# Shaping a nanobody against a SLAP domain-containing protein

The target is a SLAP domain-containing protein from Ornithinibacillus, possibly a single domain of it. Its binding site is a stretch of beta strands with neighbouring loops, and the binder is a nanobody of 113 residues. Every structure and every change in binding described here comes from prediction, not experiment.

Target sequence: MQQLQFESAWDKTIANDDREHIIQVFNKNMDLYHQSQGISFTSLRYAKNHKDDLLVIAIVHNTTNEPFIFKDQMVSYTVNHELIGEYSFSISVDHLPPKTSMPWTFIYPKGTYSLEVNKLGVLKLED

Starting nanobody: DVQLQASGGGSVQAGGSLRLSCVASQNLLTFRSMGWYRQVPGSQRERVALIVGEHIHYAGSVEGRFTISRDNAKNSIYLQMNNLKPEDSAVYYCRARRNEIYWGQGTQVTVSS

The two are predicted to dock like this:
């Protein structure tokens, strides 16, 4: 059965309302985790910071029976099938355990994404 | 429509250097990212170096030895490969991305001990 885990820094700092929302989204999609095997994402929201970086907040899912080392992984972000950005990411955990979902913020630095982002998009792990 | 022509491969002894070139048929500024991948038979292509906007990322195995650069006036990107090792032997592919990914035809690099 898929489990939801929070990375320790996330766990210490997340507001209760945000935690409850993430739990609700995770539980609502429970049926979907059995239908595929791999690394996938559920986008929650996006924002821009003061440096004009694009922050994409999402839940990362490992629906496999094997741990996944999320290091130097290319992740694309698309809206309406149009590429907004792609960048290399590492999640600051040793691994994403089997059958485990984890919230994470993917930060696309200024200059690496389209300036016309106005809708929540889709994250995808690129080979 | 988009054509990438890679060149500069060859055979070299360990410790040697090579410079790869890739000429695009379109303006480099129209691409979201561009860079170099490599592949040995039986393995997946792996990223060697990638330019995304003004950010450059290198694979850990080549950092400090390889340098990617671009010349927008010549619609070209380059990979300077120094202190080459036998494990750097591969077919090297130029890659550019807009919405779609475009690949050049590979250029073989062979490093002998």
């Amino acid at each position: 059965m898929q489990q939801l885990q929070f990375e320790s820094a996330w766990d210490k700092t997340i507001a209760n309302d945000d935690r409850e929302h993430i739990i609700q989204v995770f539980n609502k999609n429970m049926d979907l985790y059995h239908q595929s095997q791999g690394i996938s994402f559920t986008s929650l929201r996006y924002a821009k910071n003061h440096k004009d970086d694009l922050l994409v907040i999402a839940i990362v899912h490992n629906t496999t029976n094997e741990p996944f080392i999320f290091k130097d992984q290319m992740v694309s972000y698309t809206v309406n099938h149009e590429l907004i950005g792609e960048y290399s990411f590492s999640i600051s955990v040793d691994h994403l355990p089997p059958k485990t979902s984890m919230p994470w913020t993917f930060i696309y630095p200024k200059g690496t994404y389209s300036l016309e982002v106005n809708k929540l998009g889709v994250l995808k792990l690129e080979d | 429509d988009v054509q990438l022509q890679a060149s500069g491969g060859g055979s070299v002894q360990a410790g040697g250097s090579l410079r790869l070139s890739c000429v695009a048929s379109q303006n480099l500024l129209t691409f979201r990212s561009m860079g170099w991948y490599r592949q040995v038979p039986g393995s997946q292509r792996e990223r060697v170096a990638l330019i995304v906007g003004e950010h450059i990322h290198y694979a850990g195995s080549v950092e400090g030895r390889f340098t990617i650069s671009r010349d927008n006036a010549k619609n070209s990107i380059y990979l300077q490969m120094n202190n080459l090792k036998p494990e750097d032997s591969a077919v090297y592919y130029c890659r550019a991305r807009r919405n779609e990914i475009y690949w050049g035809q590979g250029t073989q690099v062979t490093v002998s001990s």

Numbering runs sequentially along each chain, without an antibody scheme. The target's site centres on the strand from Glu82 to Ser88, with Met74, Thr112 and Glu126 nearby. Each step makes substitutions in the binder and is compared with the current lead, the best design so far.

## CDR1 and the arginines of CDR3

Step 1. Binder Arg32 rests on target Leu83 and hydrogen-bonds to its backbone, while binder Glu54 has no steady partner. What follows from Arg32 to Leu with Glu54 to Asp?

Result: Predicted affinity is higher, and this becomes the current lead. Leu32 gives up the hydrogen bond but lies against target Leu83 and Gly85, while Asp54 finds no lasting contact. A nonpolar side chain plausibly suits this nonpolar patch, though either substitution could contribute.

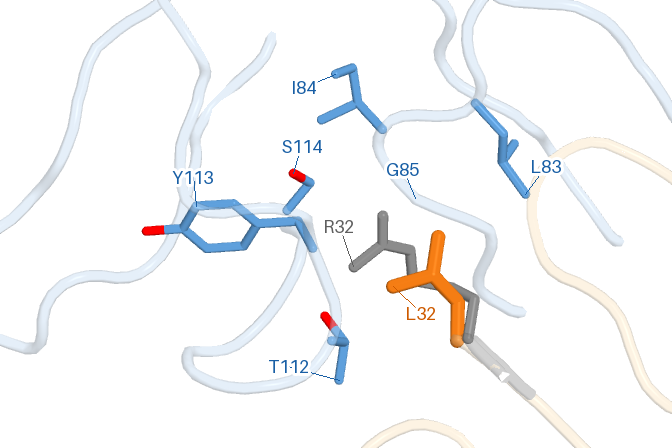
Arg32 to Leu near target Leu83 and Gly85, with the old side chain gray, the new one orange and target residues blue. Throughout, dashed lines are the polar contacts of just the one model drawn; a bond that most other predictions lack is treated as absent in the text.

Step 2. Binder Leu50 touches target Met74, and binder Arg97 lies on target Leu83 while forming salt bridges with Glu86 and Glu126. How do Leu50 to Phe and Arg97 to Tyr fare?

Result: Predicted binding is greatly reduced, and the lead stands. No reliable bound arrangement emerges. Tyrosine cannot supply the positive charge those glutamates pair with, a likely cost, but Phe50 may share the blame.

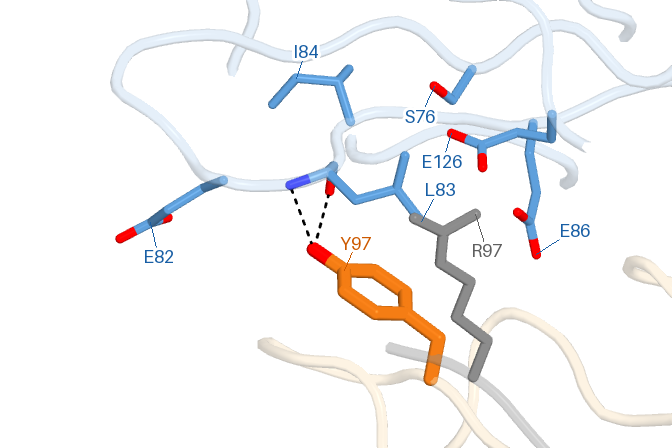
Arg97 to Tyr, with target Leu83, Glu86 and Glu126.

Step 3. Binder Leu32 covers target Leu83 and Gly85, and Arg97 pairs with the target's glutamates. What about Leu32 to Phe with Arg97 to Glu?

Result: The pair is predicted to be severely damaging and is dropped. The complex cannot be modelled with confidence. Glu97 would bring negative charge toward target Glu86 and Glu126, probably turning attraction into repulsion; the ring's own effect is unknown.

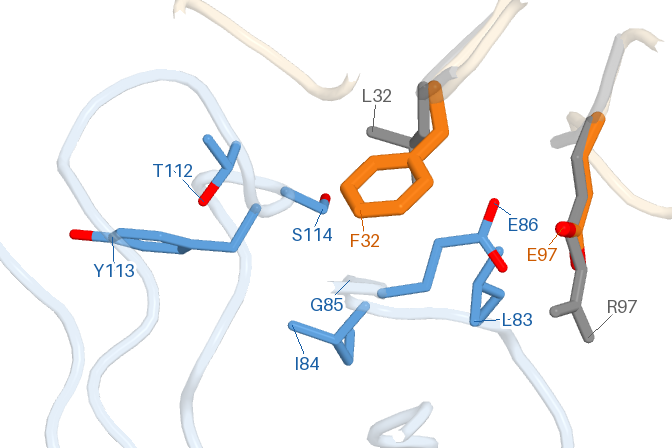
Leu32 to Phe and Arg97 to Glu, laid onto the earlier design's pose, near target Leu83, Gly85 and Glu86.

Step 4. Binder His57 sits against target Tyr87 and Ser88, and Leu32 against target Leu83 and Gly85. What comes of Leu32 to Tyr and His57 to Tyr?

Result: Predicted affinity is far lower, so neither is kept. The binder's placement is again uncertain. Both aromatic residues tried at position 32 accompany this result, hinting that a rigid ring fits poorly there, though neither is tested alone.

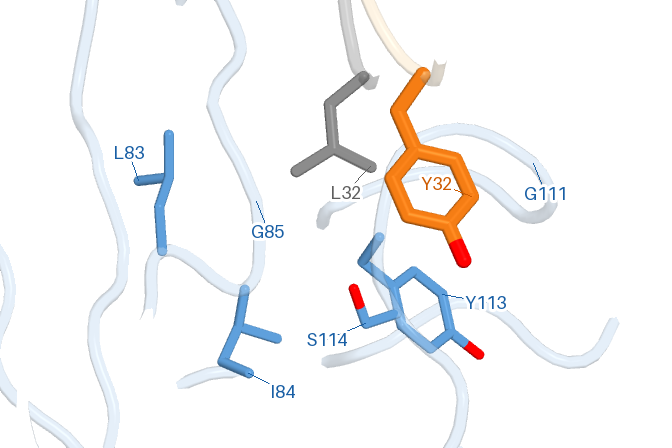
Leu32 to Tyr beside target Leu83, Gly85 and Tyr113.

Step 5. Binder Ser33 hydrogen-bonds to target Glu86, and binder Arg95 forms a salt bridge with that same residue. How does the interface respond to Ser33 to Asp and Arg95 to Lys?

Result: Predicted binding is sharply reduced, leaving the lead in place. There is no trustworthy complex to inspect. Asp33 would set one carboxylate beside another, and lysine may replace arginine's broad, hydrogen-bonding tip imperfectly.

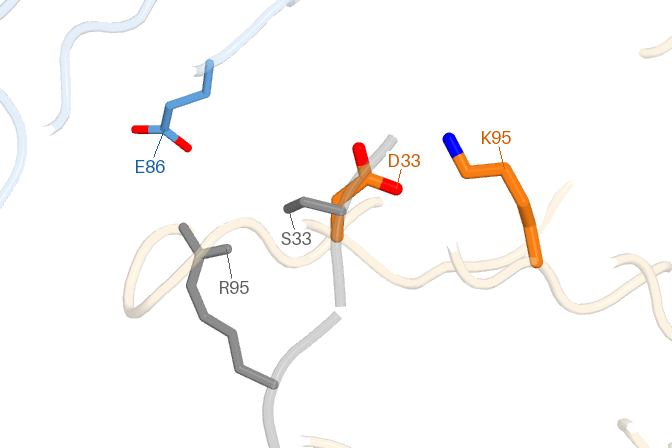
Ser33 to Asp and Arg95 to Lys around target Glu86.

Step 6. Binder Val52 meets target Thr112, while Arg97 reaches target Leu83, Glu86 and Glu126. What do Val52 to Trp and Arg97 to Lys do?

Result: They are predicted to be highly damaging and are discarded. No dependable binding geometry appears, even though the positive charge is retained. Tryptophan may crowd valine's space, lysine may fail to span the glutamates, or both.

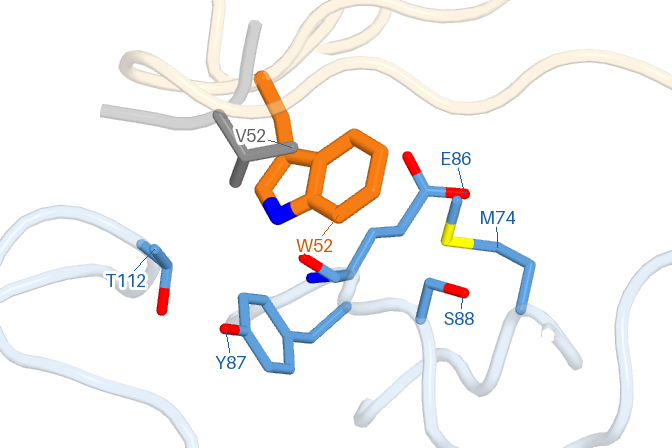
Val52 to Trp near target Tyr87 and Thr112.

## CDR2 and the surface around target Tyr87

Step 7. Binder His57 contacts target Tyr87 and Ser88, and Arg95 pairs with target Glu86. Where do His57 to Val and Arg95 to Pro take the design?

Result: Predicted affinity is much lower, and the lead stays. Val57 keeps histidine's partners, but Pro95 has no steady target contact. Binder His55 also leaves target Tyr87 and bonds to the backbone of Lys110. The lost salt bridge is a likely cause, and proline may distort the base of CDR3.

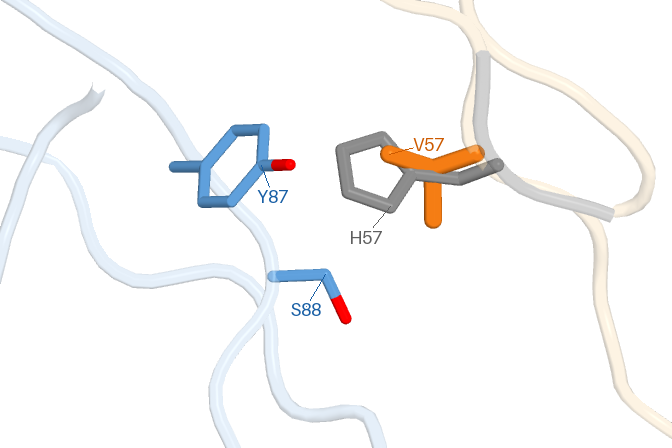
His57 to Val against target Tyr87 and Ser88.

Step 8. Binder Val52 rests on target Thr112, whereas binder Arg98 only grazes target Leu83. What is the effect of Val52 to His with Arg98 to Trp?

Result: Predicted binding is greatly reduced, and the pair is set aside. The binder shifts: His52 meets target Leu83 and Gly85 and bonds to the Glu86 backbone, while Trp98 lies on target Glu82. Meanwhile, binder Leu32 loses target Leu83, and binder His55 loses Pro109. The new contacts seem to come at the expense of the existing fit.

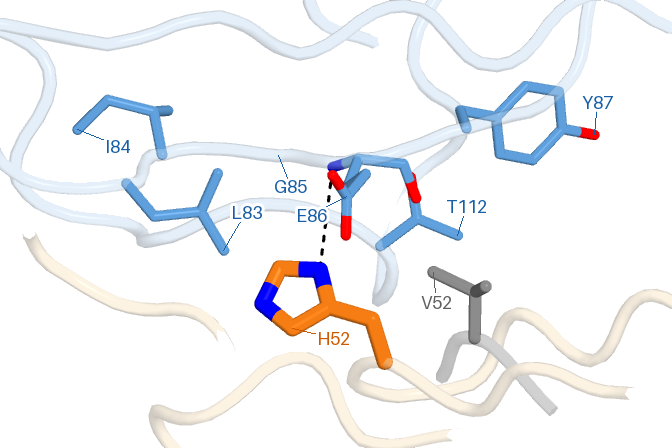
Val52 to His with target Leu83, Gly85, Glu86 and Thr112.

Step 9. Binder Met34 has no steady target contact, and His57 leans on target Tyr87 and Ser88. How do Met34 to Val and His57 to Phe compare?

Result: Predicted binding is improved, making this the current lead. Phe57 keeps the same partners, and Val34 still has none. Binder Leu32 gains target Ser114, while binder His55 loses Thr112. A less polar ring may sit better against Tyr87, but the contacts do not settle it, and Val34 could act indirectly.

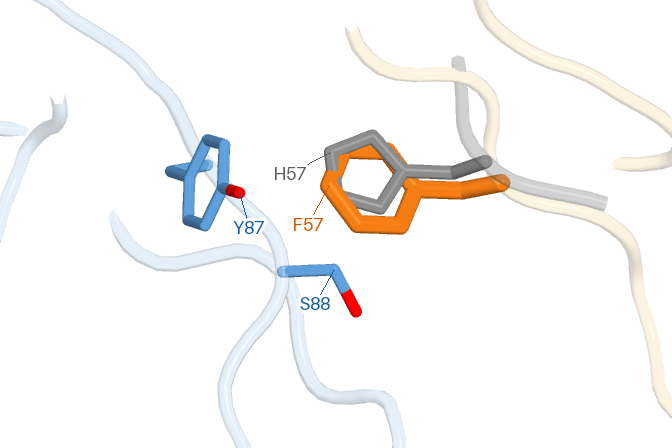
His57 to Phe beside target Tyr87 and Ser88.

Step 10. Binder Leu50 lies against target Met74, and Phe57 against target Tyr87 and Ser88. What happens with Leu50 to Asp and Phe57 to Leu?

Result: Predicted affinity is lower, so the lead holds. Leu57 retains the ring's partners, but Asp50 scarcely reaches target Met74, and binder Arg47 loses its packing there too. A carboxylate is probably a poor neighbour for methionine, especially with target Glu86 close by.

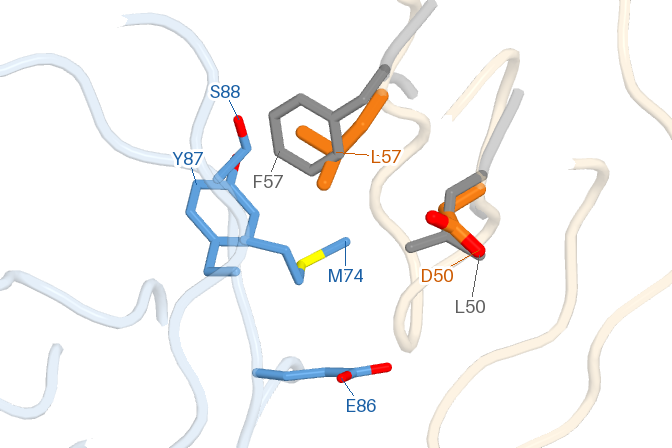
Phe57 to Leu and Leu50 to Asp near target Met74, Tyr87 and Ser88.

## The CDR3 loop and the CDR2 flank

Step 11. Binder Asn99 hydrogen-bonds to the backbone of target Leu83, and Arg97 bridges target Glu86 and Glu126. What results from Arg97 to His and Asn99 to Arg?

Result: This combination is predicted to be damaging and is not kept. His97 touches target Leu83 and bonds to its backbone, but forms no salt bridge. Arg99 pairs with target Glu116 instead of holding the strand. That new pairing apparently does not repay what is lost.

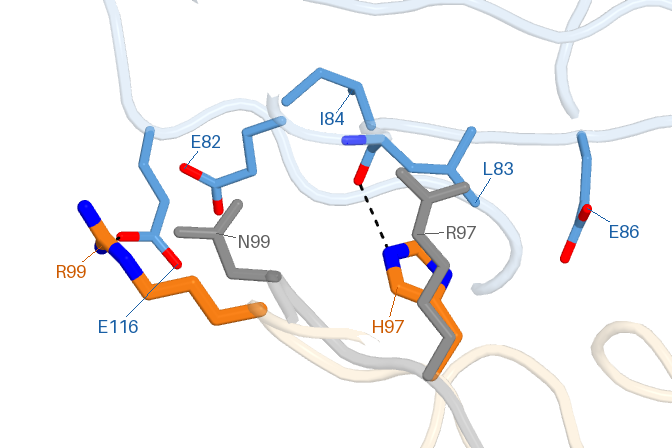
Arg97 to His and Asn99 to Arg, with the old binder laid onto the new pose, near target Leu83, Glu86 and Glu116.

Step 12. Binder Phe57 covers target Tyr87 and Ser88, and Asn99 holds the backbone of target Leu83. How does Phe57 to Leu fare with Asn99 to Thr?

Result: The pair is predicted to be advantageous and becomes the current lead. Leu57 reaches target Met74 as well as Tyr87 and Ser88. Thr99 keeps the backbone bond and adds a hydrogen bond to target Glu82, a natural partner for a hydroxyl. Leu57 also appeared in step 10, so its partner substitution matters: Asp50 probably hurt, Thr99 helps, or both.

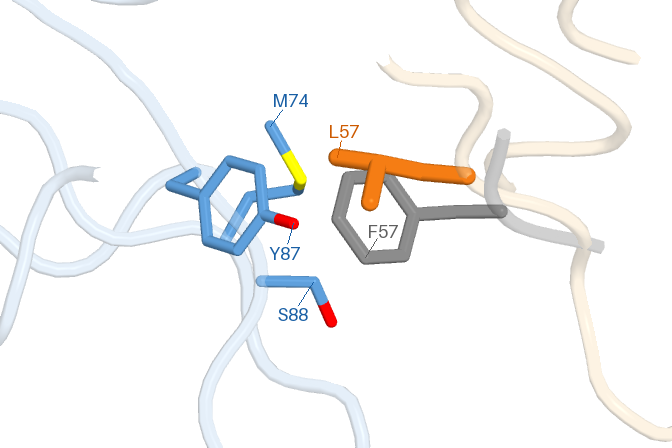
Phe57 to Leu among target Met74, Tyr87 and Ser88.

Step 13. Binder Leu57 spans target Met74, Tyr87 and Ser88, while Arg98 brushes target Leu83. What about Leu57 to Ile and Arg98 to Val?

Result: Predicted binding is reduced, and the lead remains. Ile57 loses Met74, and Val98 stays marginal. Branching next to the backbone may limit reach at position 57, as Val57 also missed Met74, though removing Arg98's charge could matter too.

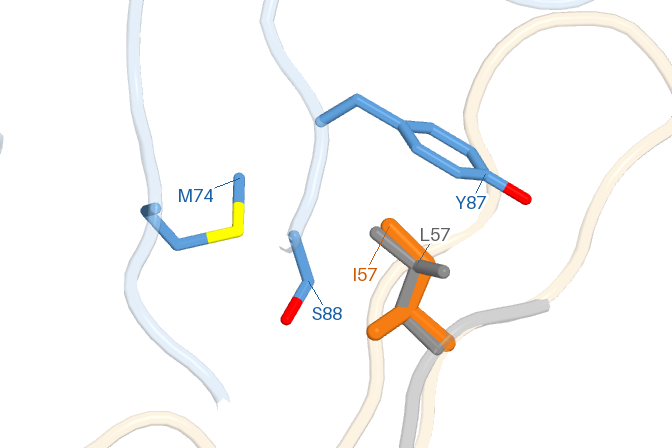
Leu57 to Ile near target Met74, Tyr87 and Ser88.

Step 14. Binder Leu50 now only skims target Met74 and Glu86, and Thr99 bonds to target Glu82 and the Leu83 backbone. What follows from Leu50 to Tyr and Thr99 to Ile?

Result: Predicted affinity is far lower, and both are rejected. Tyr50 presses on target Met74 and hydrogen-bonds to Ser88, but binder Leu57 loses Met74. Ile99 makes none of threonine's hydrogen bonds. The ring may simply take over a neighbour's contact while CDR3 loses its polar hold.

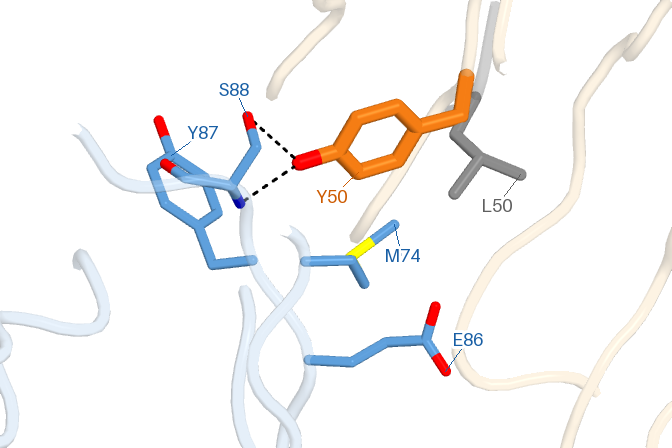
Leu50 to Tyr with target Met74, Glu86 and Ser88.

Step 15. Binder Gly53 lies just within reach of target Gly111, and Thr99 holds target Glu82 and Leu83. What do Gly53 to Leu and Thr99 to Asp bring?

Result: Predicted binding is strongly reduced, so the lead is retained. Leu53 gains target Gly111, Thr112 and Tyr113, while Asp99 keeps the Leu83 backbone bond but loses Glu82. Repulsion from that glutamate, or strain in a loop deprived of glycine, may outweigh the added packing.

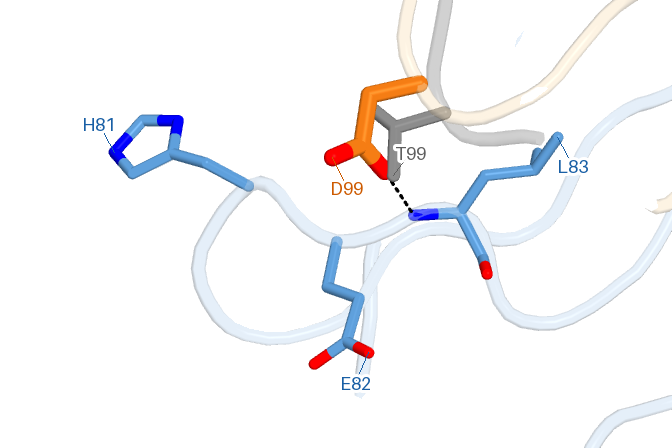
Thr99 to Asp beside target His81, Glu82 and Leu83.

Step 16. Binder Asp54 hardly meets target Lys110, while Thr99 bonds to target Glu82 and Leu83. How do Asp54 to Asn and Thr99 to Ile perform?

Result: Predicted affinity is lower, and the pair is dropped. Asn54 touches target Gly111, and Ile99 rests on target Glu82 without hydrogen bonding. The missing hydroxyl is a plausible cause. The heavier loss in step 14, which shares Ile99, suggests that Tyr50 added a penalty there.

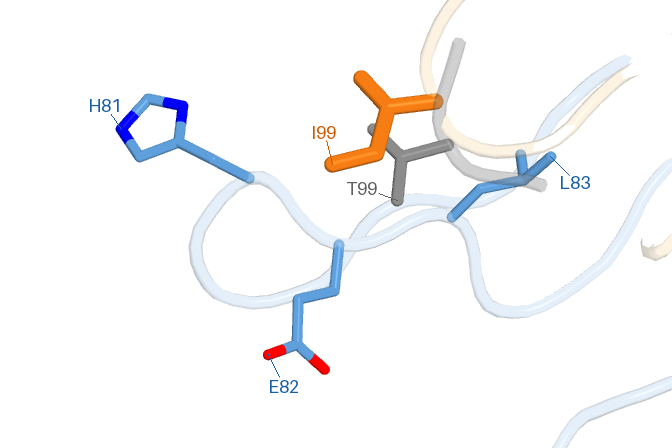
Thr99 to Ile near target His81, Glu82 and Leu83.

Step 17. Binder Arg95 forms its salt bridge with target Glu86, and Arg98 has only glancing contact with target Leu83. What comes of Arg95 to Lys and Arg98 to Val?

Result: They are predicted to be damaging, and the lead stands. Lys95 preserves the salt bridge and Val98 remains peripheral, so the contacts leave the loss unexplained. The far larger loss in step 5 points toward Asp33, although that was a different lead.

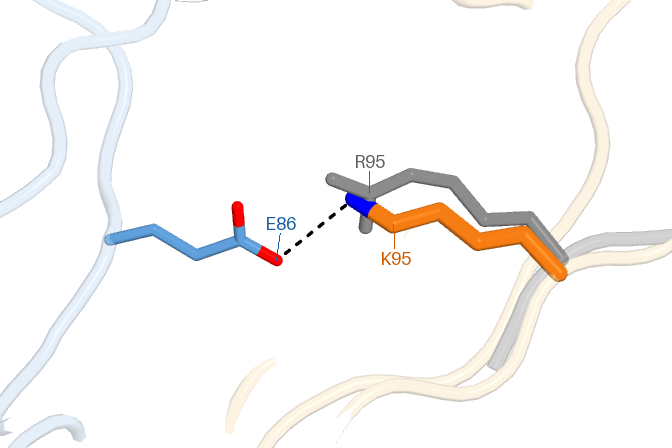
Arg95 to Lys facing target Glu86.

## What this target wants

The best design is the lead from step 12, with a confidently modelled interface and predicted binding much improved over the start. It carries Arg32 to Leu, Met34 to Val, Glu54 to Asp, His57 to Leu and Asn99 to Thr.

Final nanobody: DVQLQASGGGSVQAGGSLRLSCVASQNLLTFLSVGWYRQVPGSQRERVALIVGDHILYAGSVEGRFTISRDNAKNSIYLQMNNLKPEDSAVYYCRARRTEIYWGQGTQVTVSS

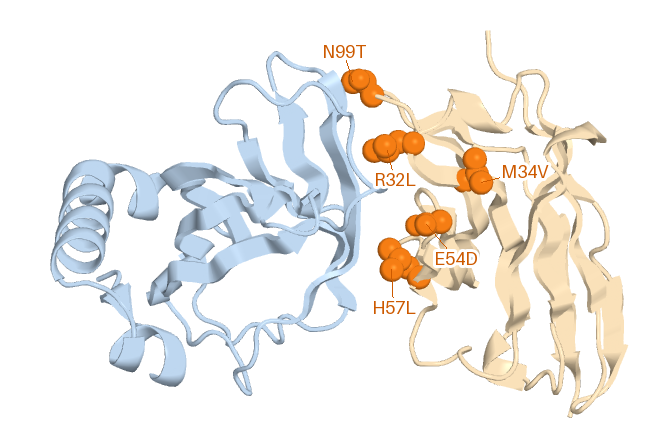
The final complex, with the target pale blue, the binder pale orange and side chains that differ from the start as orange spheres.

The predictions favor a positively charged centre: binder Arg95 and Arg97 against target Glu86, with Arg97 also reaching Glu126 and binder Ser33 adding a hydrogen bond to Glu86. Beside it, they favor a small hydroxyl side chain, Thr99, for target Glu82 and the Leu83 backbone.

Around this centre, medium-sized nonpolar residues do best: binder Leu32 on target Leu83, Gly85 and Tyr113, Leu57 on Met74, Tyr87 and Ser88, and Val52 on Thr112. Binder His55, against target Tyr87, Pro109 and Thr112, and framework Arg47, against Asp72, Met74 and Ser88, complete the interface but were never varied.

Since substitutions always came in pairs, individual preferences remain inferences. The predictions argue against acidic residues at binder positions 33, 50, 97 and 99, rings at 32, 50 and 52, and replacing the CDR3 arginines, even the peripheral Arg98. They favor additions that preserve the existing salt bridges and hydrogen bonds around target Glu82 and Glu86.